The target is an MmcQ/YjbR family DNA-binding protein from the Terrabacteria group.

Target sequence: MTYERFRRLCLAQPEAEQVETWGEATFRVRGRIFAIASPEGQSVSLKASLDDQAGLVAMDPKTFSPSAYTGRFGWVRVRLAGLGVELGEKLVRNAWERTAPRRLVGQNARRR

Starting minibinder: NKKEEERKRIRKIIREAFPALQILSQEEDIDPKLYKETLEEIEEDLERLIKENPEDKELVKEIEIVLKKAREMLAQ

Here is the predicted structure of the unmutated complex.
Amino acid sequence: MTYERFRRLCLAQPEAEQVETWGEATFRVRGRIFAIASPEGQSVSLKASLDDQAGLVAMDPKTFSPSAYTGRFGWVRVRLAGLGVELGEKLVRNAWERTAPRRLVGQNARRR
Amino acid sequence: NKKEEERKRIRKIIREAFPALQILSQEEDIDPKLYKETLEEIEEDLERLIKENPEDKELVKEIEIVLKKAREMLAQ
């Protein structure tokens, strides 16, 4: 997918906002980062789990890799060119759910 | 040119280190040992780049900005 599509997916999450820090776009909920992307649109980092990261890397190592320095905490680096929209929606939603306060996650689930 | 390609490689390392520091600064549930080890890895990588390129003053200044942040976080 494109960076602009990815950006829109992040901002569609409840209470998500974009904050620029040192030229990097960060996507946050209640101040906490769940995704980081450069404006250059090549790759992003998403909050995930170690298990999900391992599964993604095994499935498509050209698209998915552990994030530099933070991969040990479950962050996954994603090349946007290899990321399909359906999987991207799931990954962005999961990153948001792992980051948002539990109360907000529960309220969002009831509205679905 | 080789020198410009090396500068590009080093700037990529800086771009990876800075987001990692932002993530570390917000994570409250990280094992304190892993937190410290990760910051030390970032610090060591940045210090090595300065040692390898001491004459490139612009690049050293860029590295030192990120290195200062890593050191502040290590000092707690």
């Amino acid at each position: 997918m494109t960076y602009e599509r990815f950006r829109r997916l992040c901002l569609a999450q409840p209470e998500a906002e974009q904050v620029e820090t040192w030229g990097e776009a960060t996507f946050r909920v209640r101040g906490r980062i769940f995704a980081i992307a450069s404006p250059e649109g090549q790759s992003v980092s998403l909050k995930a789990s170690l298990d999900d990261q391992a599964g993604l890397v095994a499935m498509d190592p050209k698209t998915f890799s552990p994030s530099a320095y933070t991969g040990r905490f479950g962050w996954v680096r994603v090349r946007l060119a290899g990321l399909g929209v359906e999987l991207g929606e799931k990954l962005v939603r999961n990153a948001w759910e792992r980051t948002a306060p539990r109360r907000l996650v529960g309220q969002n689930a009831r509205r679905r | 040119n080789k020198k410009e390609e090396e500068r590009k490689r080093i700037r990529k390392i800086i771009r990876e280190a800075f987001p990692a520091l932002q993530i570390l600064s917000q994570e409250e549930d990280i094992d304190p040992k892993l937190y410290k080890e990760t910051l030390e890895e970032i610090e060591e990588d940045l210090e090595r780049l300065i040692k390898e390129n001491p004459e490139d003053k612009e690049l050293v200044k860029e590295i030192e900005i990120v290195l200062k942040k890593a050191r502040e976080m290590l000092a707690q």

Every structure and outcome here is a computational prediction, not a laboratory measurement.

Problem: Is Q26I/D45Y expected to increase the binder's affinity for the target?

Solution: No, a large decrease is expected, so the start remains the working design. In binder helix 1, Q26 hydrogen-bonds with target R32 and the backbone of I33, whereas isoleucine only rests against them. In helix 2, D45Y gives up a hydrogen bond to target Y69. The lost bonds probably outweigh a new salt bridge from binder E28 to target R32.

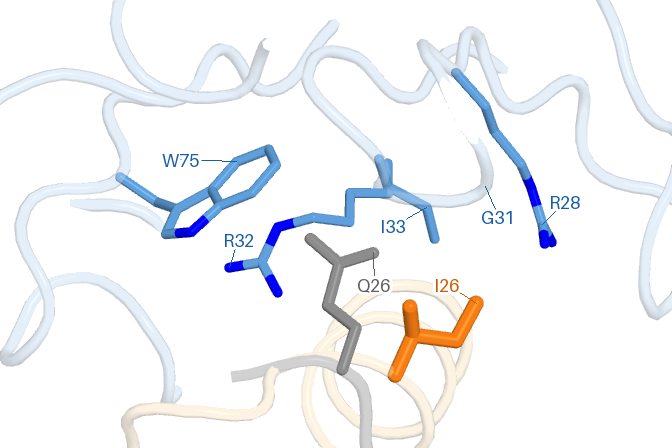
Q26I near target R32 and I33, with the old side chain gray, the new one orange and target residues blue. The close-ups each come from a single predicted structure, whose polar contacts are dashed; the description keeps to bonds found in a majority of the models.

Problem: Would swapping the working design for the I13V/F18H/L24M/E62M variant improve our hit?

Solution: Yes, an improvement is predicted, and all four mutations carry forward. In helix 1, H18 keeps target W22 and adds T21, while V13 still grazes target Y69 and M24 still meets F73. Binder M62, in helix 3, and I14 newly reach target W22. Burying that tryptophan may explain the gain, though no mutation is tested alone.

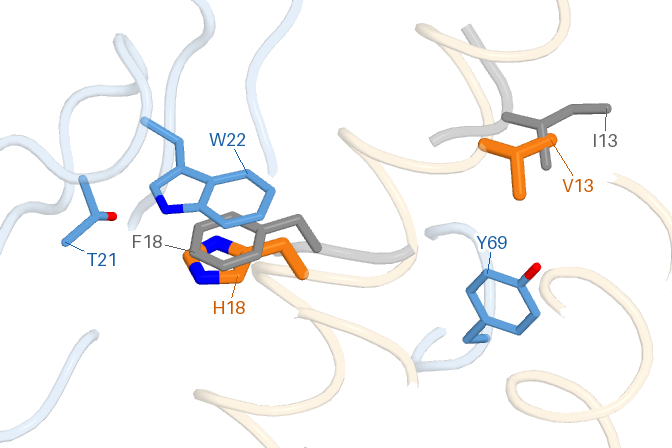
F18H and I13V with target T21, W22 and Y69.

Problem: Compared with the working design, does the E27D/I65M version bind better?

Solution: No, predicted binding is on a par, and neither mutation is kept. Binder loop residue E27 forms a salt bridge with target K47 and a hydrogen bond with W75. The shorter aspartate loses both but retains the charge. In helix 3, M65 lies against target W22 as isoleucine does.

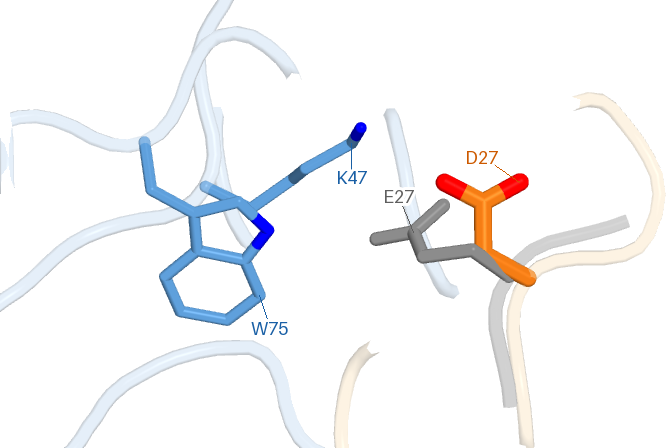
E27D beside target K47 and W75.

Problem: Suppose we swap in A20I/Q26N. Is that an upgrade?

Solution: No, it is a predicted downgrade. Binder I20, in helix 1, adds target T70 to its contact with Y69, but N26 loses glutamine's hydrogen bonds to target R32 and I33. The amide may need glutamine's full reach, although extra bulk at position 20 could also hurt.

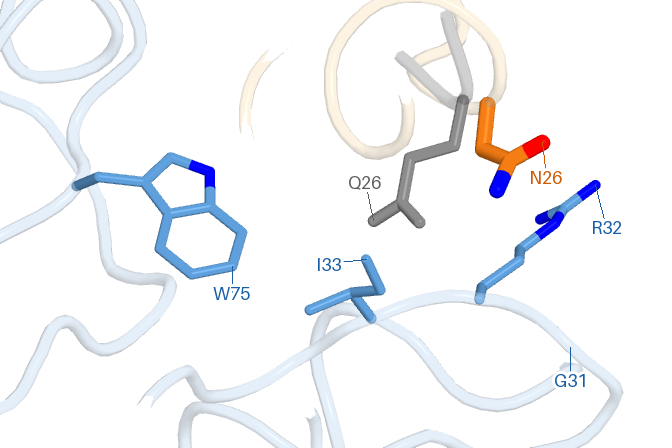
Q26N near target G31, R32 and I33.

Problem: Is I23M/E27Q/L34I/E41D expected to raise affinity?

Solution: No, a decrease is expected. Binder M23 in helix 1 keeps target I36, T70 and W75, and I34 in helix 2 keeps target R72 and F73. Binder D41 leaves target Y69 but still pairs with R72. The clearest loss is in the loop, where neutral Q27 releases target K47 and W75, so the missing charge is one suspect.

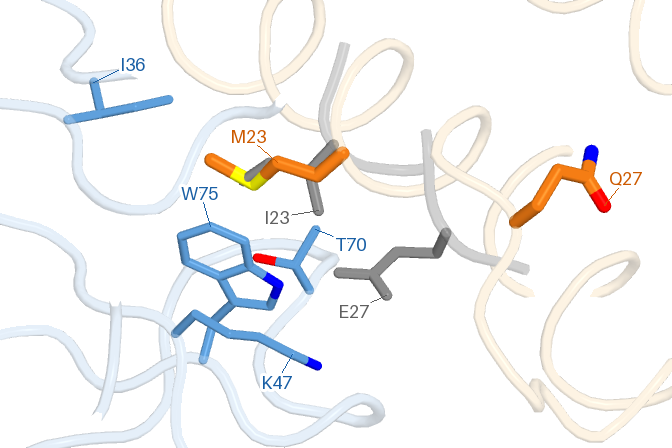
I23M and E27Q among target I36, K47, T70 and W75.

Problem: Would moving to A17L/H18Q improve our hit?

Solution: No, the modelled change is lateral and is not kept. In helix 1, the larger L17 settles against target Y69, while Q18 holds target W22 but loses T21. Binder A20 also leaves target Y69, so gains and losses may cancel.

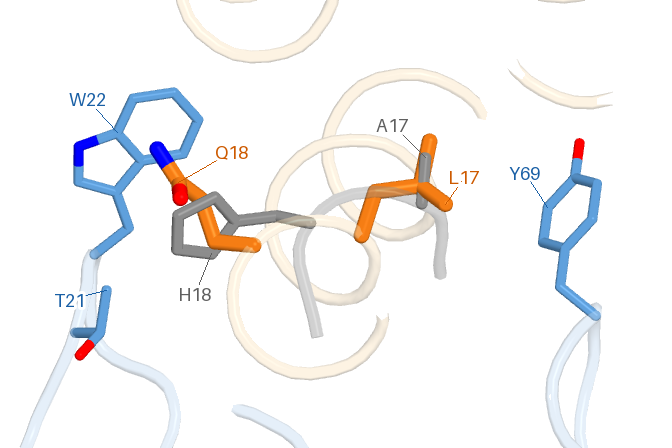
H18Q and A17L with target T21, W22 and Y69.

Problem: Does the Q22E/I30L version bind better than the working design?

Solution: Yes, predicted binding improves, and this becomes the working design. In helix 1, Q22E turns a hydrogen bond with target R28 into a salt bridge while staying against I33. In the loop, L30 touches target F73 as isoleucine does. The new charge pair is the likelier cause, though it is not isolated.

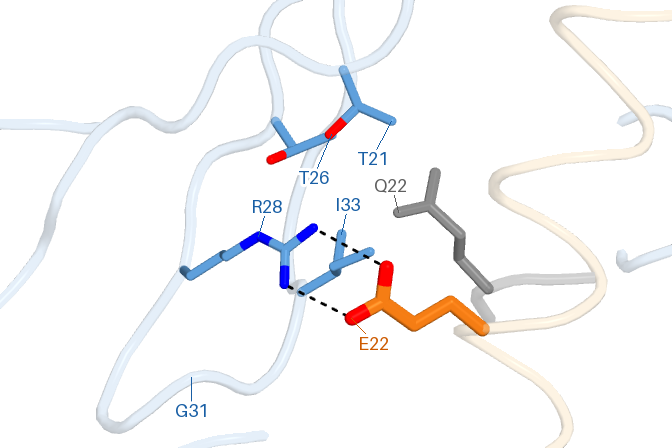
Q22E near target T21, R28 and I33.

Problem: Suppose we introduce R15P/E22Y. Is that an upgrade?

Solution: No, a large downgrade is predicted. Binder Y22 forfeits the salt bridge to target R28, and P15 loses arginine's contact with target P39. Proline, lacking a backbone amide hydrogen, may also disturb helix 1.

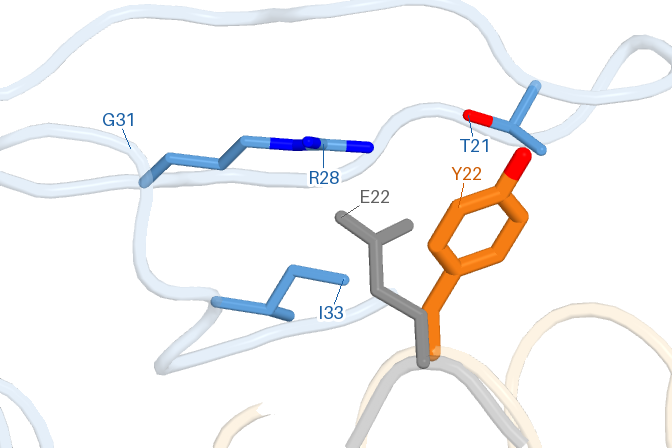
E22Y near target T21, R28 and I33.

Problem: Should we expect E16T/M24Y to increase affinity?

Solution: No, a large decrease is expected. In helix 1, T16 loses glutamate's salt bridge to target R77 and its contact with A68. Binder Y24 gains target T70 and a hydrogen bond to the Y69 backbone, but binder T38 leaves target F73, and binder E27 loses its bond to target W75. Both lost charge and crowding are plausible causes.

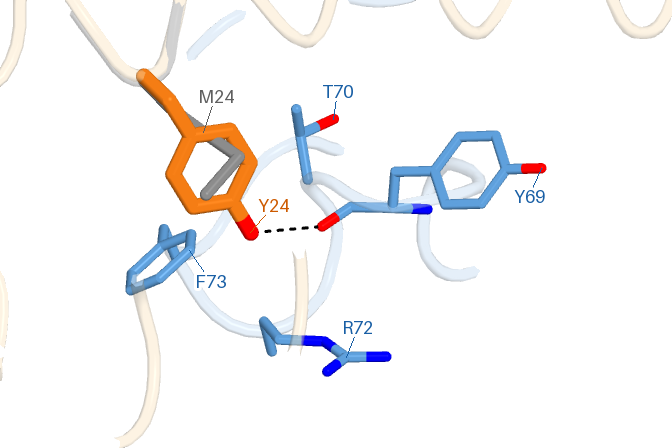
M24Y among target Y69, T70, R72 and F73.

Problem: Would trading the working design for R15Y/D45E improve our hit?

Solution: No, the prediction is a sideways step, so the working design stands. Binder Y15 keeps target P39 and adds W22, hydrogen-bonding to its backbone. Binder E45 loses aspartate's hydrogen bond to target Y69. The effects may offset each other, or both may be small.

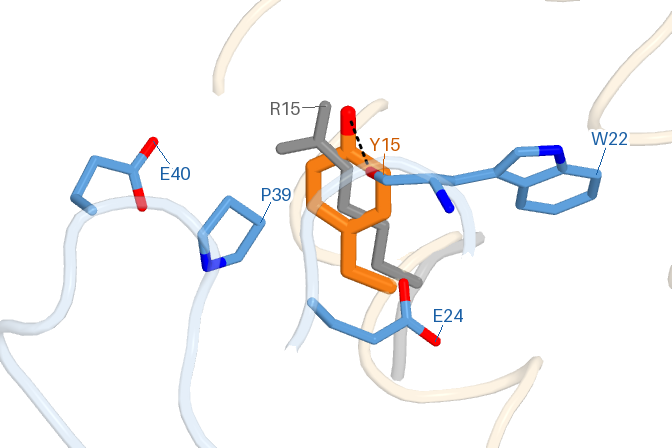
R15Y with target W22, E24, P39 and E40.

Problem: Next to the working design, does A17R/L34R bind better?

Solution: No, predicted binding declines sharply. Binder R17 gains a hydrogen bond to target Y69, but its neighbor E16 loses target A68 and Y69. Binder R34 still lies on target F73. The contacts hardly explain so large a drop; perhaps partly burying two charges is costly.

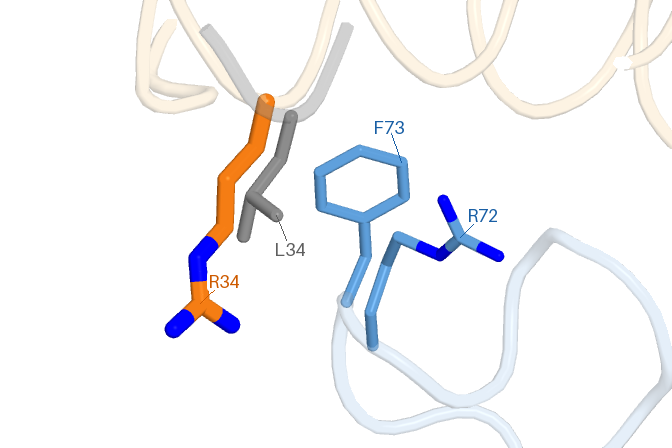
L34R beside target R72 and F73.

Problem: Say we put in A20V/E27Q. Is that an upgrade?

Solution: No, it is a computed downgrade. Binder Q27 keeps the hydrogen bond to target W75 but loses the K47 salt bridge. Binder V20 reaches target T70 as binder I23 loses it, echoing A20I. The larger side chain may displace its neighbors, and since the E27D variant holds level, negative charge at 27 may matter more than the bridge itself.

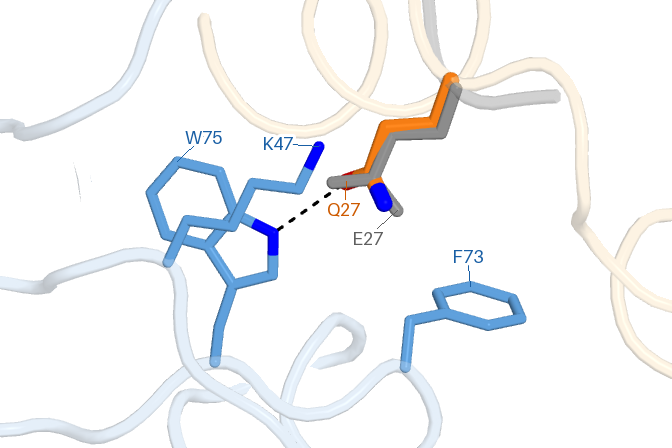
E27Q with target K47, F73 and W75.

Problem: Is N1S/P19G expected to increase affinity?

Solution: Yes, an increase is expected, and both mutations join the working design. The binder's first residue has no lasting target contact either way. In helix 1, G19 largely withdraws from target I36, which binder I23 now reaches again. Removing proline may let the helix seat better.

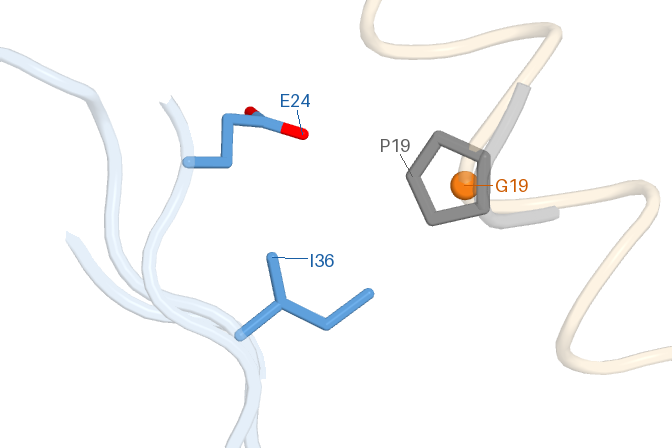
P19G near target E24 and I36.

Problem: Would switching to E41F/D45S improve our hit?

Solution: No, a setback is predicted. In helix 2, F41 stays against target Y69 but cannot form the salt bridge to R72, and S45 loses target Y69 altogether. The earlier D45E variant holds level without its hydrogen bond, which points tentatively to the lost salt bridge.

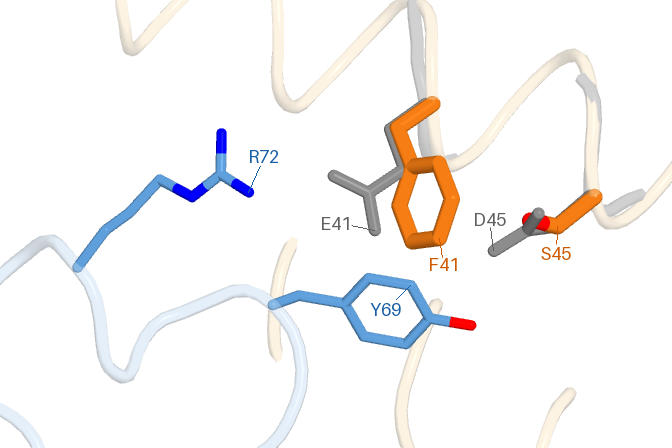
E41F and D45S beside target Y69 and R72.

Problem: Does the R15Y/E41D version bind better than the working design?

Solution: No, predicted binding is about equal, and nothing is carried forward. Binder Y15 trades a salt bridge with target E24 for contact with W22. Binder D41 leaves target Y69 but preserves the R72 salt bridge, suggesting that either acid can serve.

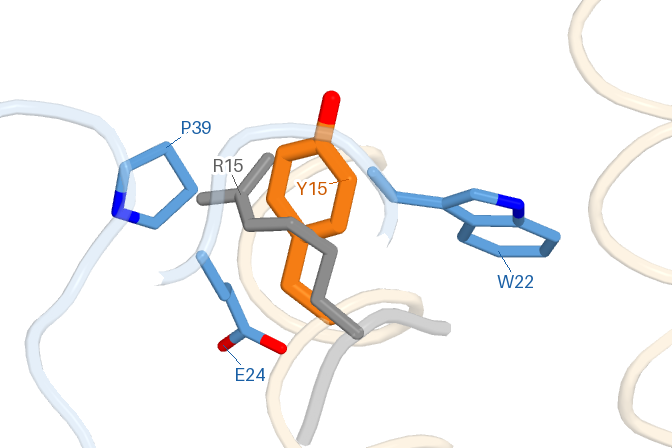
R15Y with target W22, E24 and P39.

Problem: Suppose we swap in I23M/M24L/L30M/I42Y. Is that an upgrade?

Solution: No, a large downgrade is predicted. Binder M23 keeps its partners and adds target I33, binder L24 and M30 still meet target F73, and Y42 in helix 2 still meets target Y69. Elsewhere, binder R15 and E16 lose some packing. The contacts give no clear cause, though the new shapes may fit less well.

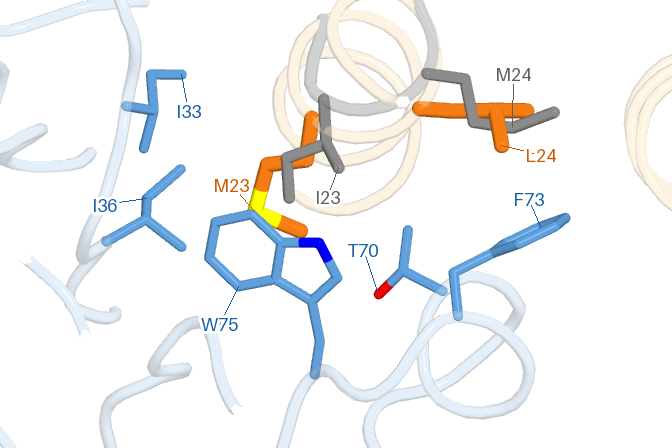
I23M and M24L among target I33, I36, T70, F73 and W75.

The best design carries N1S/I13V/F18H/P19G/Q22E/L24M/I30L/E62M. It is predicted to bind far better than the start, with a confidently modelled interface.

Final sequence: SKKEEERKRIRKVIREAHGALEIMSQEEDLDPKLYKETLEEIEEDLERLIKENPEDKELVKMIEIVLKKAREMLAQ

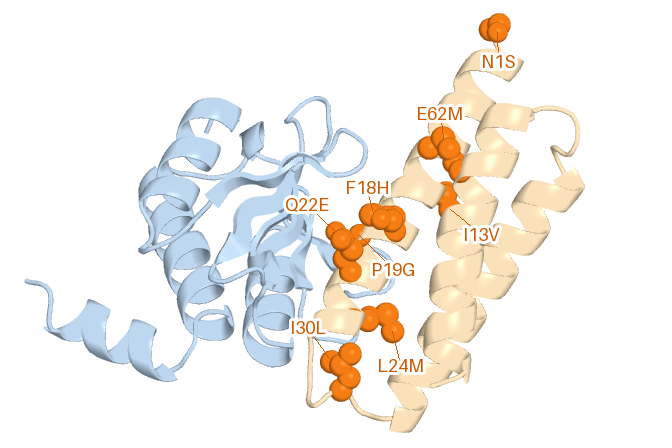
The final complex, with the target pale blue, the binder pale orange and side chains that differ from the start as orange spheres.

What does this target want from a binder? The predictions favor a nonpolar center, with binder I23 against target I36, T70 and W75, binder M24, L30 and L34 around target F73, and binder A20 and I42 on target Y69. Binder I14, H18, M62, I65 and V66 form a second patch around target W22.

Around these patches, they favor acidic binder residues facing the target's basic ones: E16 with R77, E22 with R28, E27 with K47, and E41 with R72. They also favor glutamine at binder position 26, for its hydrogen bonding to the target backbone, and apparently glycine over proline at 19. Position 15 accepts arginine or tyrosine.

The predictions disfavor variants that remove those acids, replace Q26, enlarge A20, put proline at 15, or bring tyrosine (24, 42) or arginine (17, 34) into the nonpolar center. Because every trial combines mutations, each single-position preference remains an inference.